The starting design is a helical minibinder of 66 residues, set against a CoA-binding domain-containing protein from Actinomycetota.

Target: MRERELADKAKVIAVVGASPDIYRPSNTVMRYLVAAGYDVRPVRPGGGTIYGRACVDSLSQIDVPIDIVDVFRNPGALVDVAKEAAQVGAKCLWLQEGLQSAEAARIAREAGLEYVENRCIKKVLNAAG

Starting design: NRARRIMFRFFNLFELAAAYHEAGDKEKAREYARKALAMEEEVRANARPTEKEMVAETLGILESFL

The binder rests on its first and third helices. From the first, F8, F11 and F14 cover target I22, R31, Y32 and A35, E15 forms salt bridges with target R31 and K122, and H21 and E22 meet target Y23. From the third, M54 lies against target R31, V34, A35 and Y51, with T50, E53 and E57 along the target loop from Y51 to R53.

All structures and outcomes here come from computation, and none from experiment. Each trial makes replacements in the reference, the best design so far. Residues belong to the binder unless marked as the target's.

Trial 1. Could E22K boost the binder's predicted affinity for the target?

Result: Yes, it likely boosts binding a great deal. Glutamate and lysine both lie against target Y23, so the contacts alone do not explain the gain. Plausibly, lysine's long chain and positive tip suit the electron-rich ring better than a carboxylate does. E22K enters the reference.

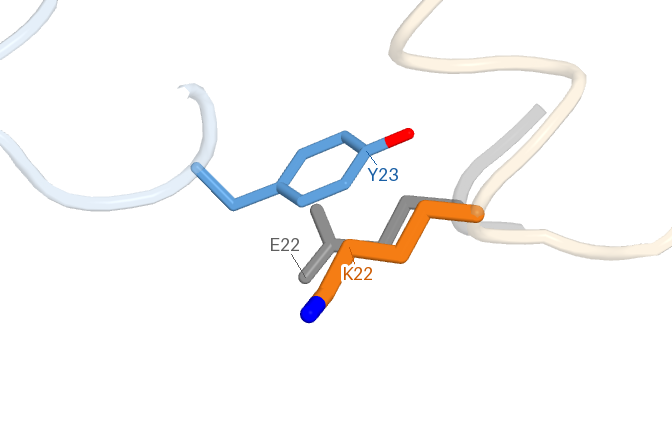
E22K beside target Y23, with the old side chain gray, the new one orange and target residues blue. Only one of the repeated predictions is pictured each time, with dashes for its possible hydrogen bonds; the text goes by what most predictions agree on, which may be fewer bonds.

Trial 2. Is the E41P variant expected to outperform the reference?

Result: No, predicted performance is on par. Position 41, in the second helix, has no lasting contact with the target as either residue. Proline can strain a helix, but no cost shows here. The reference keeps E41.

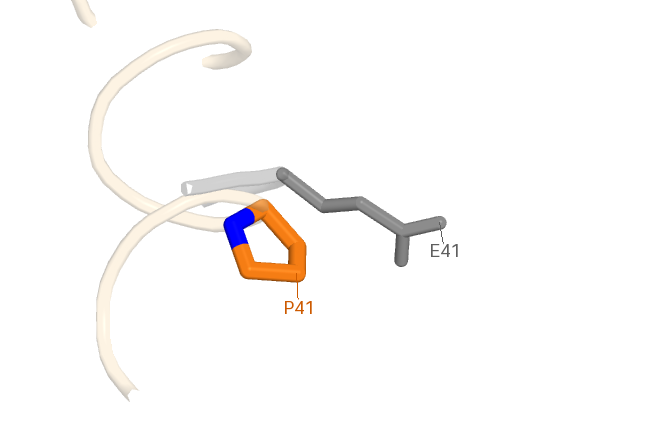
E41P, with no target residue near enough to draw.

Trial 3. Will the modelled target be bound less tightly after F14L, E53K and I61E?

Result: Yes, less tightly in the prediction. L14 keeps target R31 but lets go of target I22, which F65 now reaches. K53 still lies on target G52, and E61 on target I22. Putting a charge against that nonpolar isoleucine may be costly, though no replacement is tested separately. All are dropped.

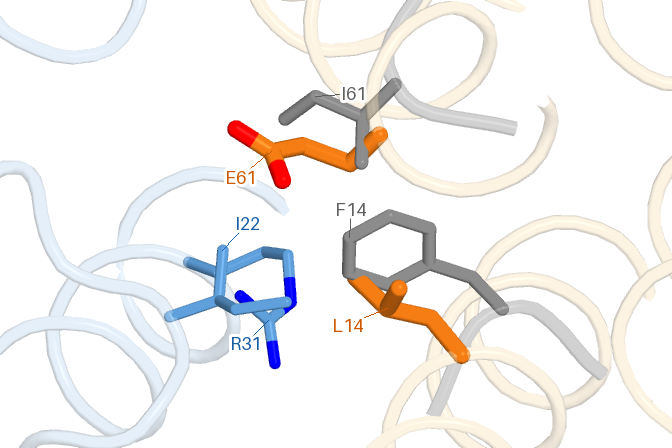
F14L and I61E with target I22 and R31.

Trial 4. For R4H, in which direction does predicted binding move?

Result: Downward: computed binding deteriorates. In the reference, R4 of the first helix donates a hydrogen bond to the backbone of target A35. Histidine only grazes that residue, probably because it is too short to make the same bond. R4 stays.

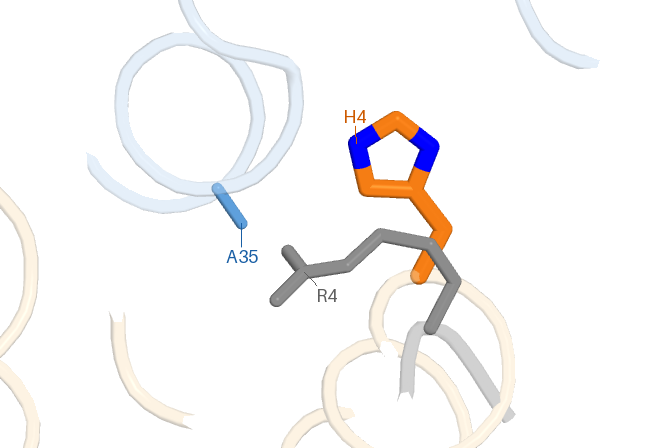
R4H near target A35.

Trial 5. Is the variant with N12R, T50E and M54Q worth synthesizing for tighter binding?

Result: No, it is predicted to bind far worse, and the model cannot place it reliably. In the reference, N12 has no regular partner, the backbone of T50 bonds to target R53, and M54 covers target R31, V34, A35 and Y51. A polar amide may suit that largely nonpolar patch poorly, but the other replacements could contribute. None is kept.

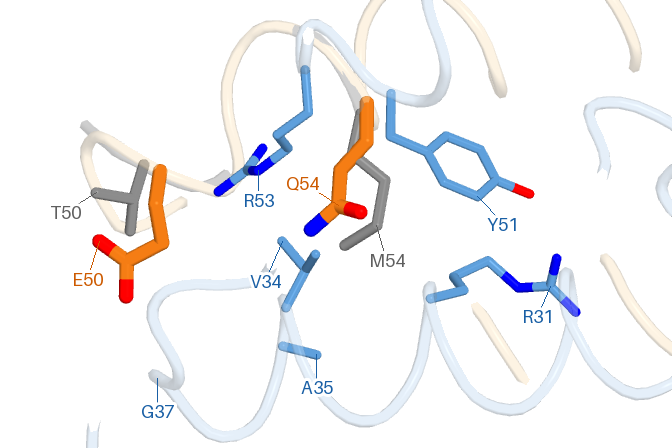
M54Q and T50E laid onto the earlier design's pose, with target R31, V34, A35, Y51 and R53.

Trial 6. How would predicted binding shift if the binder took on E51D, E57D and F65M?

Result: It would likely weaken sharply. E51 rests on target A35, whereas D51 only brushes target V34 and A35. D57 loses target Y51, and M65 gives up phenylalanine's faint touch on target I22 and Y23. Elsewhere, F8 gains target N126 and F11 gains target Y32, but E15 loses its salt bridge to target R31. The shorter aspartates may leave the third helix poorly seated. The reference is unchanged.

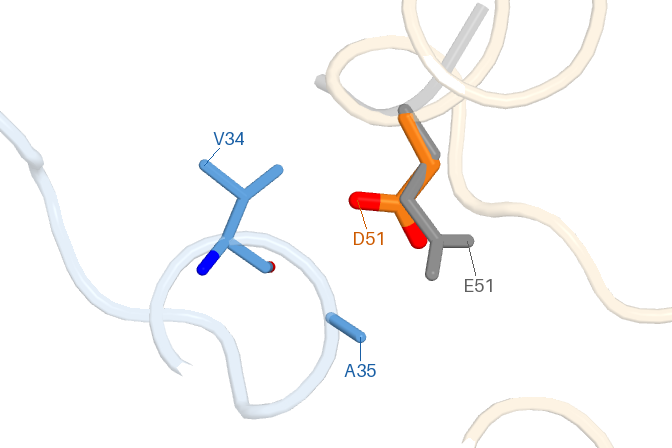
E51D beside target V34 and A35.

Trial 7. Could K22V, M54V and E57A raise the computed affinity?

Result: No, they likely reduce binding severely, and no dependable pose emerges. Each shortens a side chain that rests on the target: K22 on target Y23, M54 on the patch around target V34, and E57 on target Y51. Lost reach is a reasonable explanation, although the blame cannot be divided. The set is discarded.

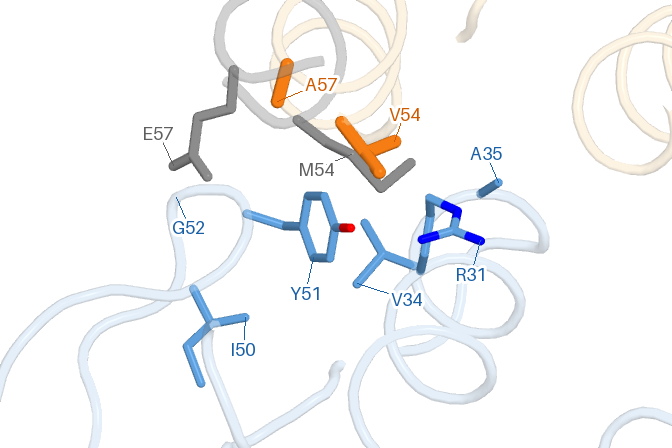
M54V and E57A with target R31, V34, A35, Y51 and G52.

Trial 8. Does the R48V variant outperform the reference in predicted binding?

Result: No, it underperforms in the model. R48, in the loop before the third helix, hydrogen-bonds to the backbone of target A35. Valine is short, has no side-chain donor and makes no lasting contact. Together with R4H, this suggests that the backbone there benefits from a polar partner. R48 remains.

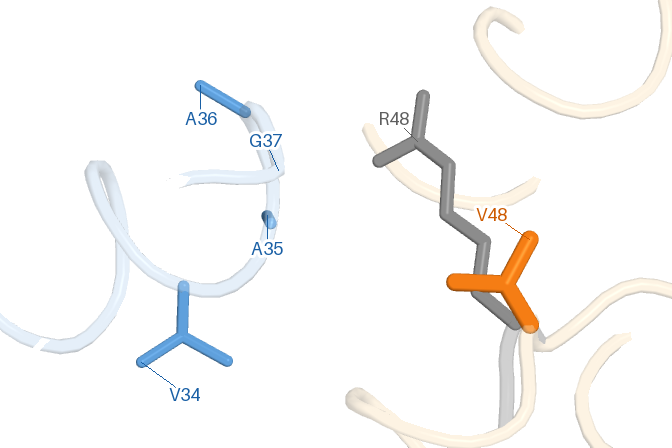
R48V near target V34, A35, A36 and G37.

Trial 9. Is the target expected to be held less tightly after F14V, M54Q and E57Q?

Result: Yes, far less tightly by prediction, with no trustworthy placement. F14V removes the ring lying on target I22 and R31, M54Q makes a central contact polar, and E57Q neutralizes the residue on target Y51. The recurrence of M54Q casts suspicion on it without isolating it. The reference stands.

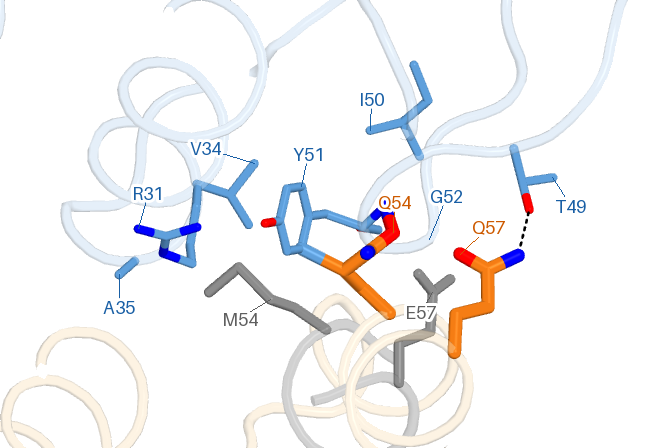
M54Q and E57Q with target R31, V34, A35, Y51 and G52.

Trial 10. For K22A, what is the direction of any change in modelled binding?

Result: Steeply downward: predicted binding deteriorates, and the pose becomes uncertain. This replacement alone removes the chain lying against target Y23. Glutamate supports a pose and lysine does much better, so both length and charge seem to matter. K22V might therefore account for much of trial 7. K22 is retained.

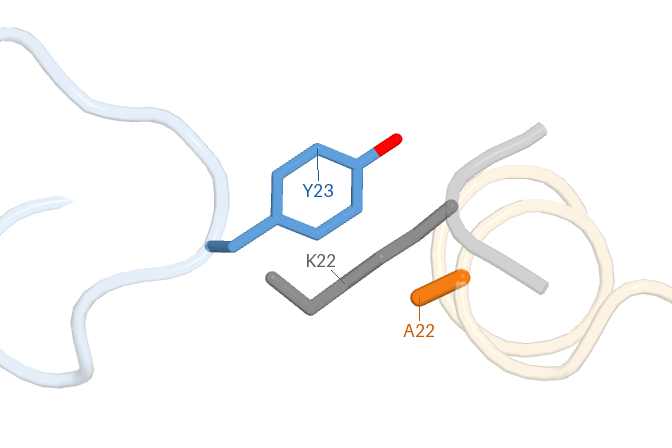
K22A beside target Y23.

Trial 11. Do the predictions make A18G worth synthesizing for tighter binding?

Result: Probably not; computed binding looks unchanged. A18, in the first helix, touches target Y23 and hydrogen-bonds to it through its own backbone. Glycine loses the packing but keeps the bond, so the methyl group apparently adds little. The reference keeps A18.

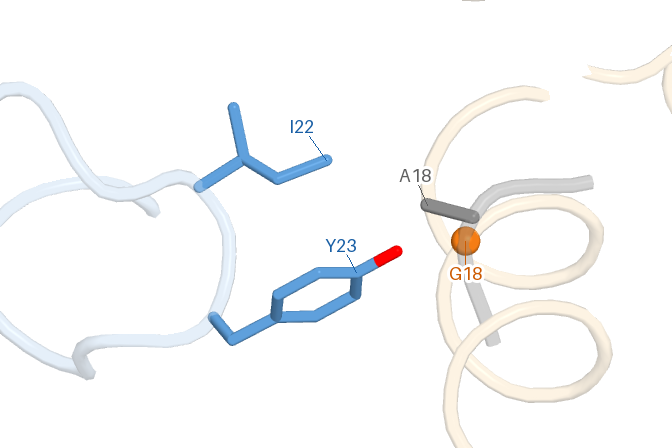
A18G with target I22 and Y23.

Trial 12. How would computed binding shift with M7L?

Result: It would probably not shift. One nonpolar side chain replaces another in the first helix, and neither engages the target consistently. The replacement is not carried forward from this trial.

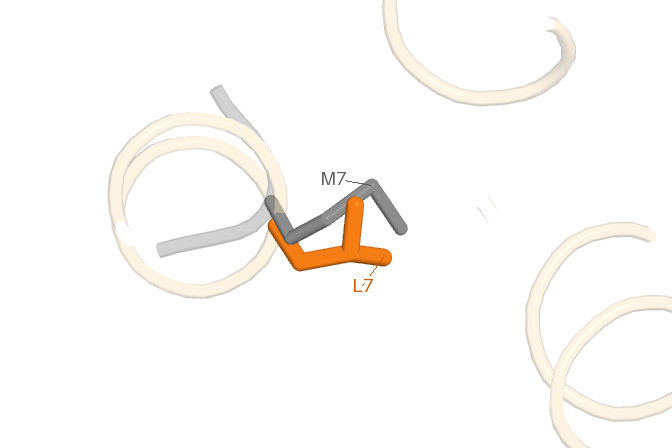
M7L, with no target residue within drawing range.

Trial 13. Could E27A, E53Q and I61Y boost predicted binding?

Result: Yes, they likely boost it. Position 27, in the second helix, stays clear of the target. Q53 keeps glutamate's contact with target G52 and adds target Y51, while Y61 takes over from isoleucine on target I22. A neutral amide may settle more easily against the loop, and a ring offers broad nonpolar cover, but the gain belongs to the set. All three join the reference.

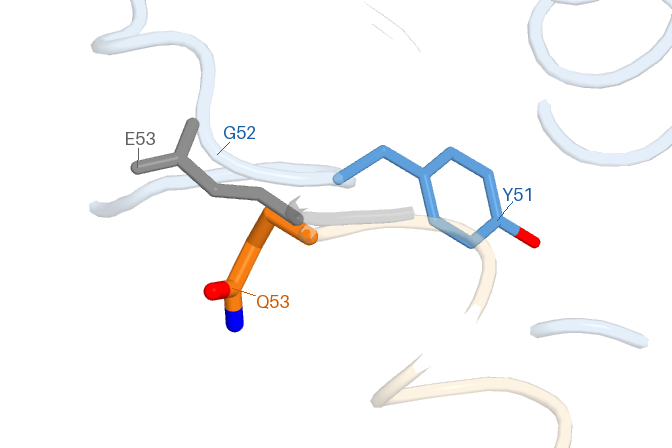
E53Q with target Y51 and G52.

Trial 14. Is the variant with F11Y, E15Y and E57M expected to beat the reference?

Result: No, it is predicted to fall far short, and its position on the target is unresolved. F11Y adds a hydroxyl to the ring on target R31 and A35. E15Y removes the acid paired with target R31 and K122, and E57M changes the contact with target Y51. Lost charge pairing and crowding are both possible causes. None is adopted.

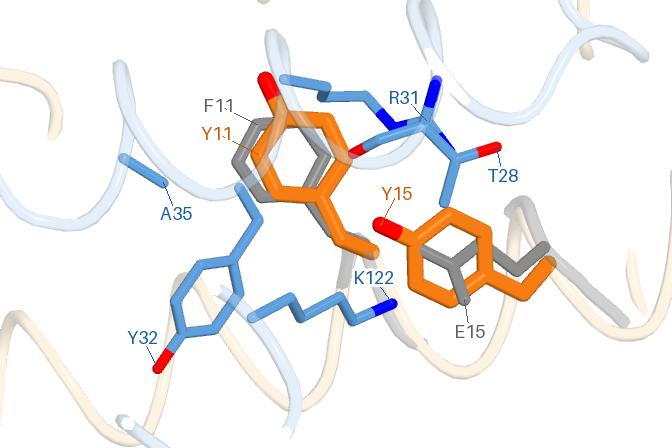
E15Y and F11Y laid onto the earlier design's pose, with target T28, R31, Y32, A35 and K122.

Trial 15. Will the modelled grip on the target loosen after M7L, N12D and E51Q?

Result: No, it is predicted to tighten. Positions 7 and 12, previously without regular partners, now engage: L7 rests on target A35 and D12 hydrogen-bonds to target Y32. Where E51 only skims the surface, Q51 packs on target V34 and bonds to the backbone of target V34 and A35. Its amide can donate to carbonyls, which a carboxylate cannot.

The neighbours adjust too. R4 meets target A36, F8 reaches target N126, and the backbone of F11 bonds to target Y32. F14 leaves target I22, and R4 and R48 both lose their bonds to target A35, a role Q51 may take over. M7L alone makes no difference in trial 12, which points toward the other replacements or the combination. All three are carried forward.

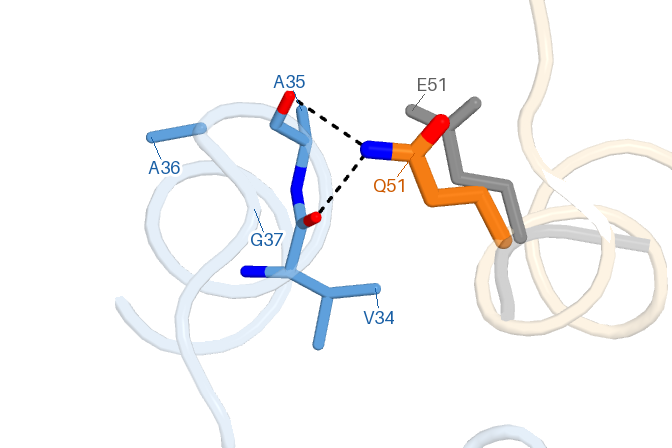
E51Q with target V34, A35, A36 and G37.

Trial 16. For E15D, A18L and Y61F, which way does predicted binding go?

Result: There is no clear change in the prediction. E15 by now pairs only with target K122; D15 keeps that bridge, adds one to target R31 and hydrogen-bonds to target Y32. L18 covers target I22 and Y23 but loses the backbone bond to the latter. F61 stays on target I22, F14 returns to it, and H21 bonds to target Y23. Why the extra contacts bring no gain is unclear. The reference stays as it is.

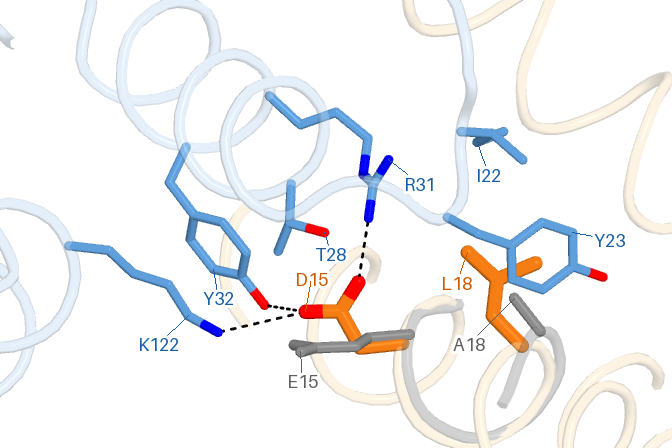
E15D and A18L with target I22, Y23, R31, Y32 and K122.

Trial 17. Is the variant with F11L, A18G and F65S worth making for a tighter hold?

Result: Probably not; predicted binding looks level. L11 loses target A35 but keeps target R31 and Y32, including the backbone bond. G18 loses its bond to target Y23 and scarcely reaches it, while Y61 gains a hydrogen bond there, perhaps compensating. S65 gives up only marginal contacts with target I22 and Y23. These replacements are left out.

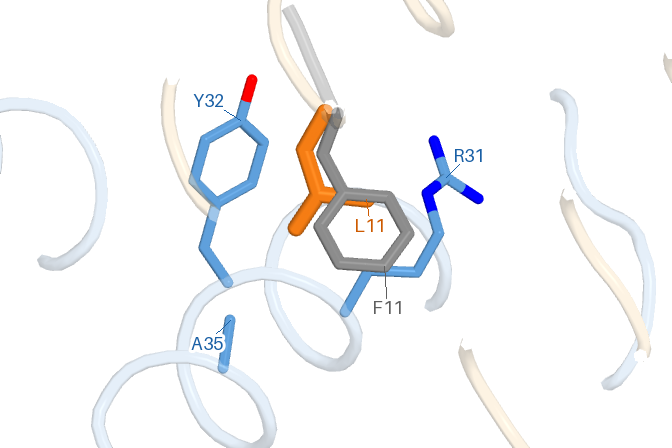
F11L with target R31, Y32 and A35.

The best design overall is the one from trial 15, carrying M7L, N12D, E22K, E27A, E51Q, E53Q and I61Y. It is predicted to bind far better than the start, with a confidently modelled interface.

Final design: NRARRILFRFFDLFELAAAYHKAGDKAKAREYARKALAMEEEVRANARPTQKQMVAETLGYLESFL

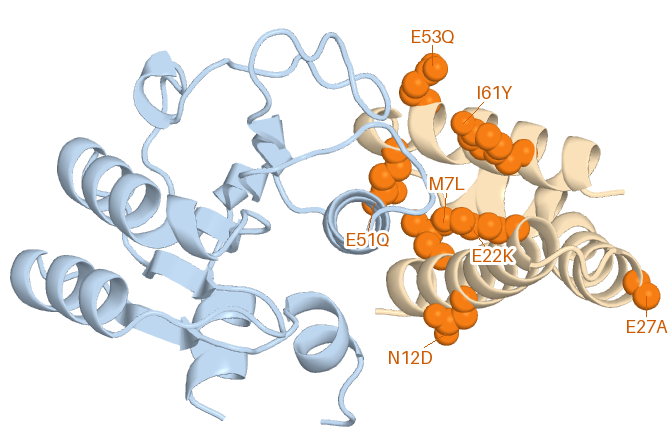
The whole final complex, with the target pale blue, the binder pale orange and side chains that differ from the start as orange spheres.

For this target, the predictions favor nonpolar cover over the helix bearing target R31, Y32, V34 and A35, supplied by L7, F8, F11, F14 and M54. Leucine appears tolerable at 11. Around that core they favor a long, positive side chain at 22 against target Y23, the clearest effect of any single replacement, and an acid at 15 for target K122. Hydrogen-bond donors should reach the backbone of target V34 and A35, first R4 and R48 and later Q51. On evidence from combined replacements, the model also favors D12 beside target Y32, Q53 against target Y51 and G52, and an aromatic ring at 61 on target I22.

The predictions argue against a short side chain at 22, and against removing a donor to target A35 without supplying another. Every variant that changes M54 or E57 is predicted to be far worse, so both are best kept, though neither is tested alone. Positions 18, 41 and 65 look more forgiving, and extra contacts do not by themselves promise tighter predicted binding.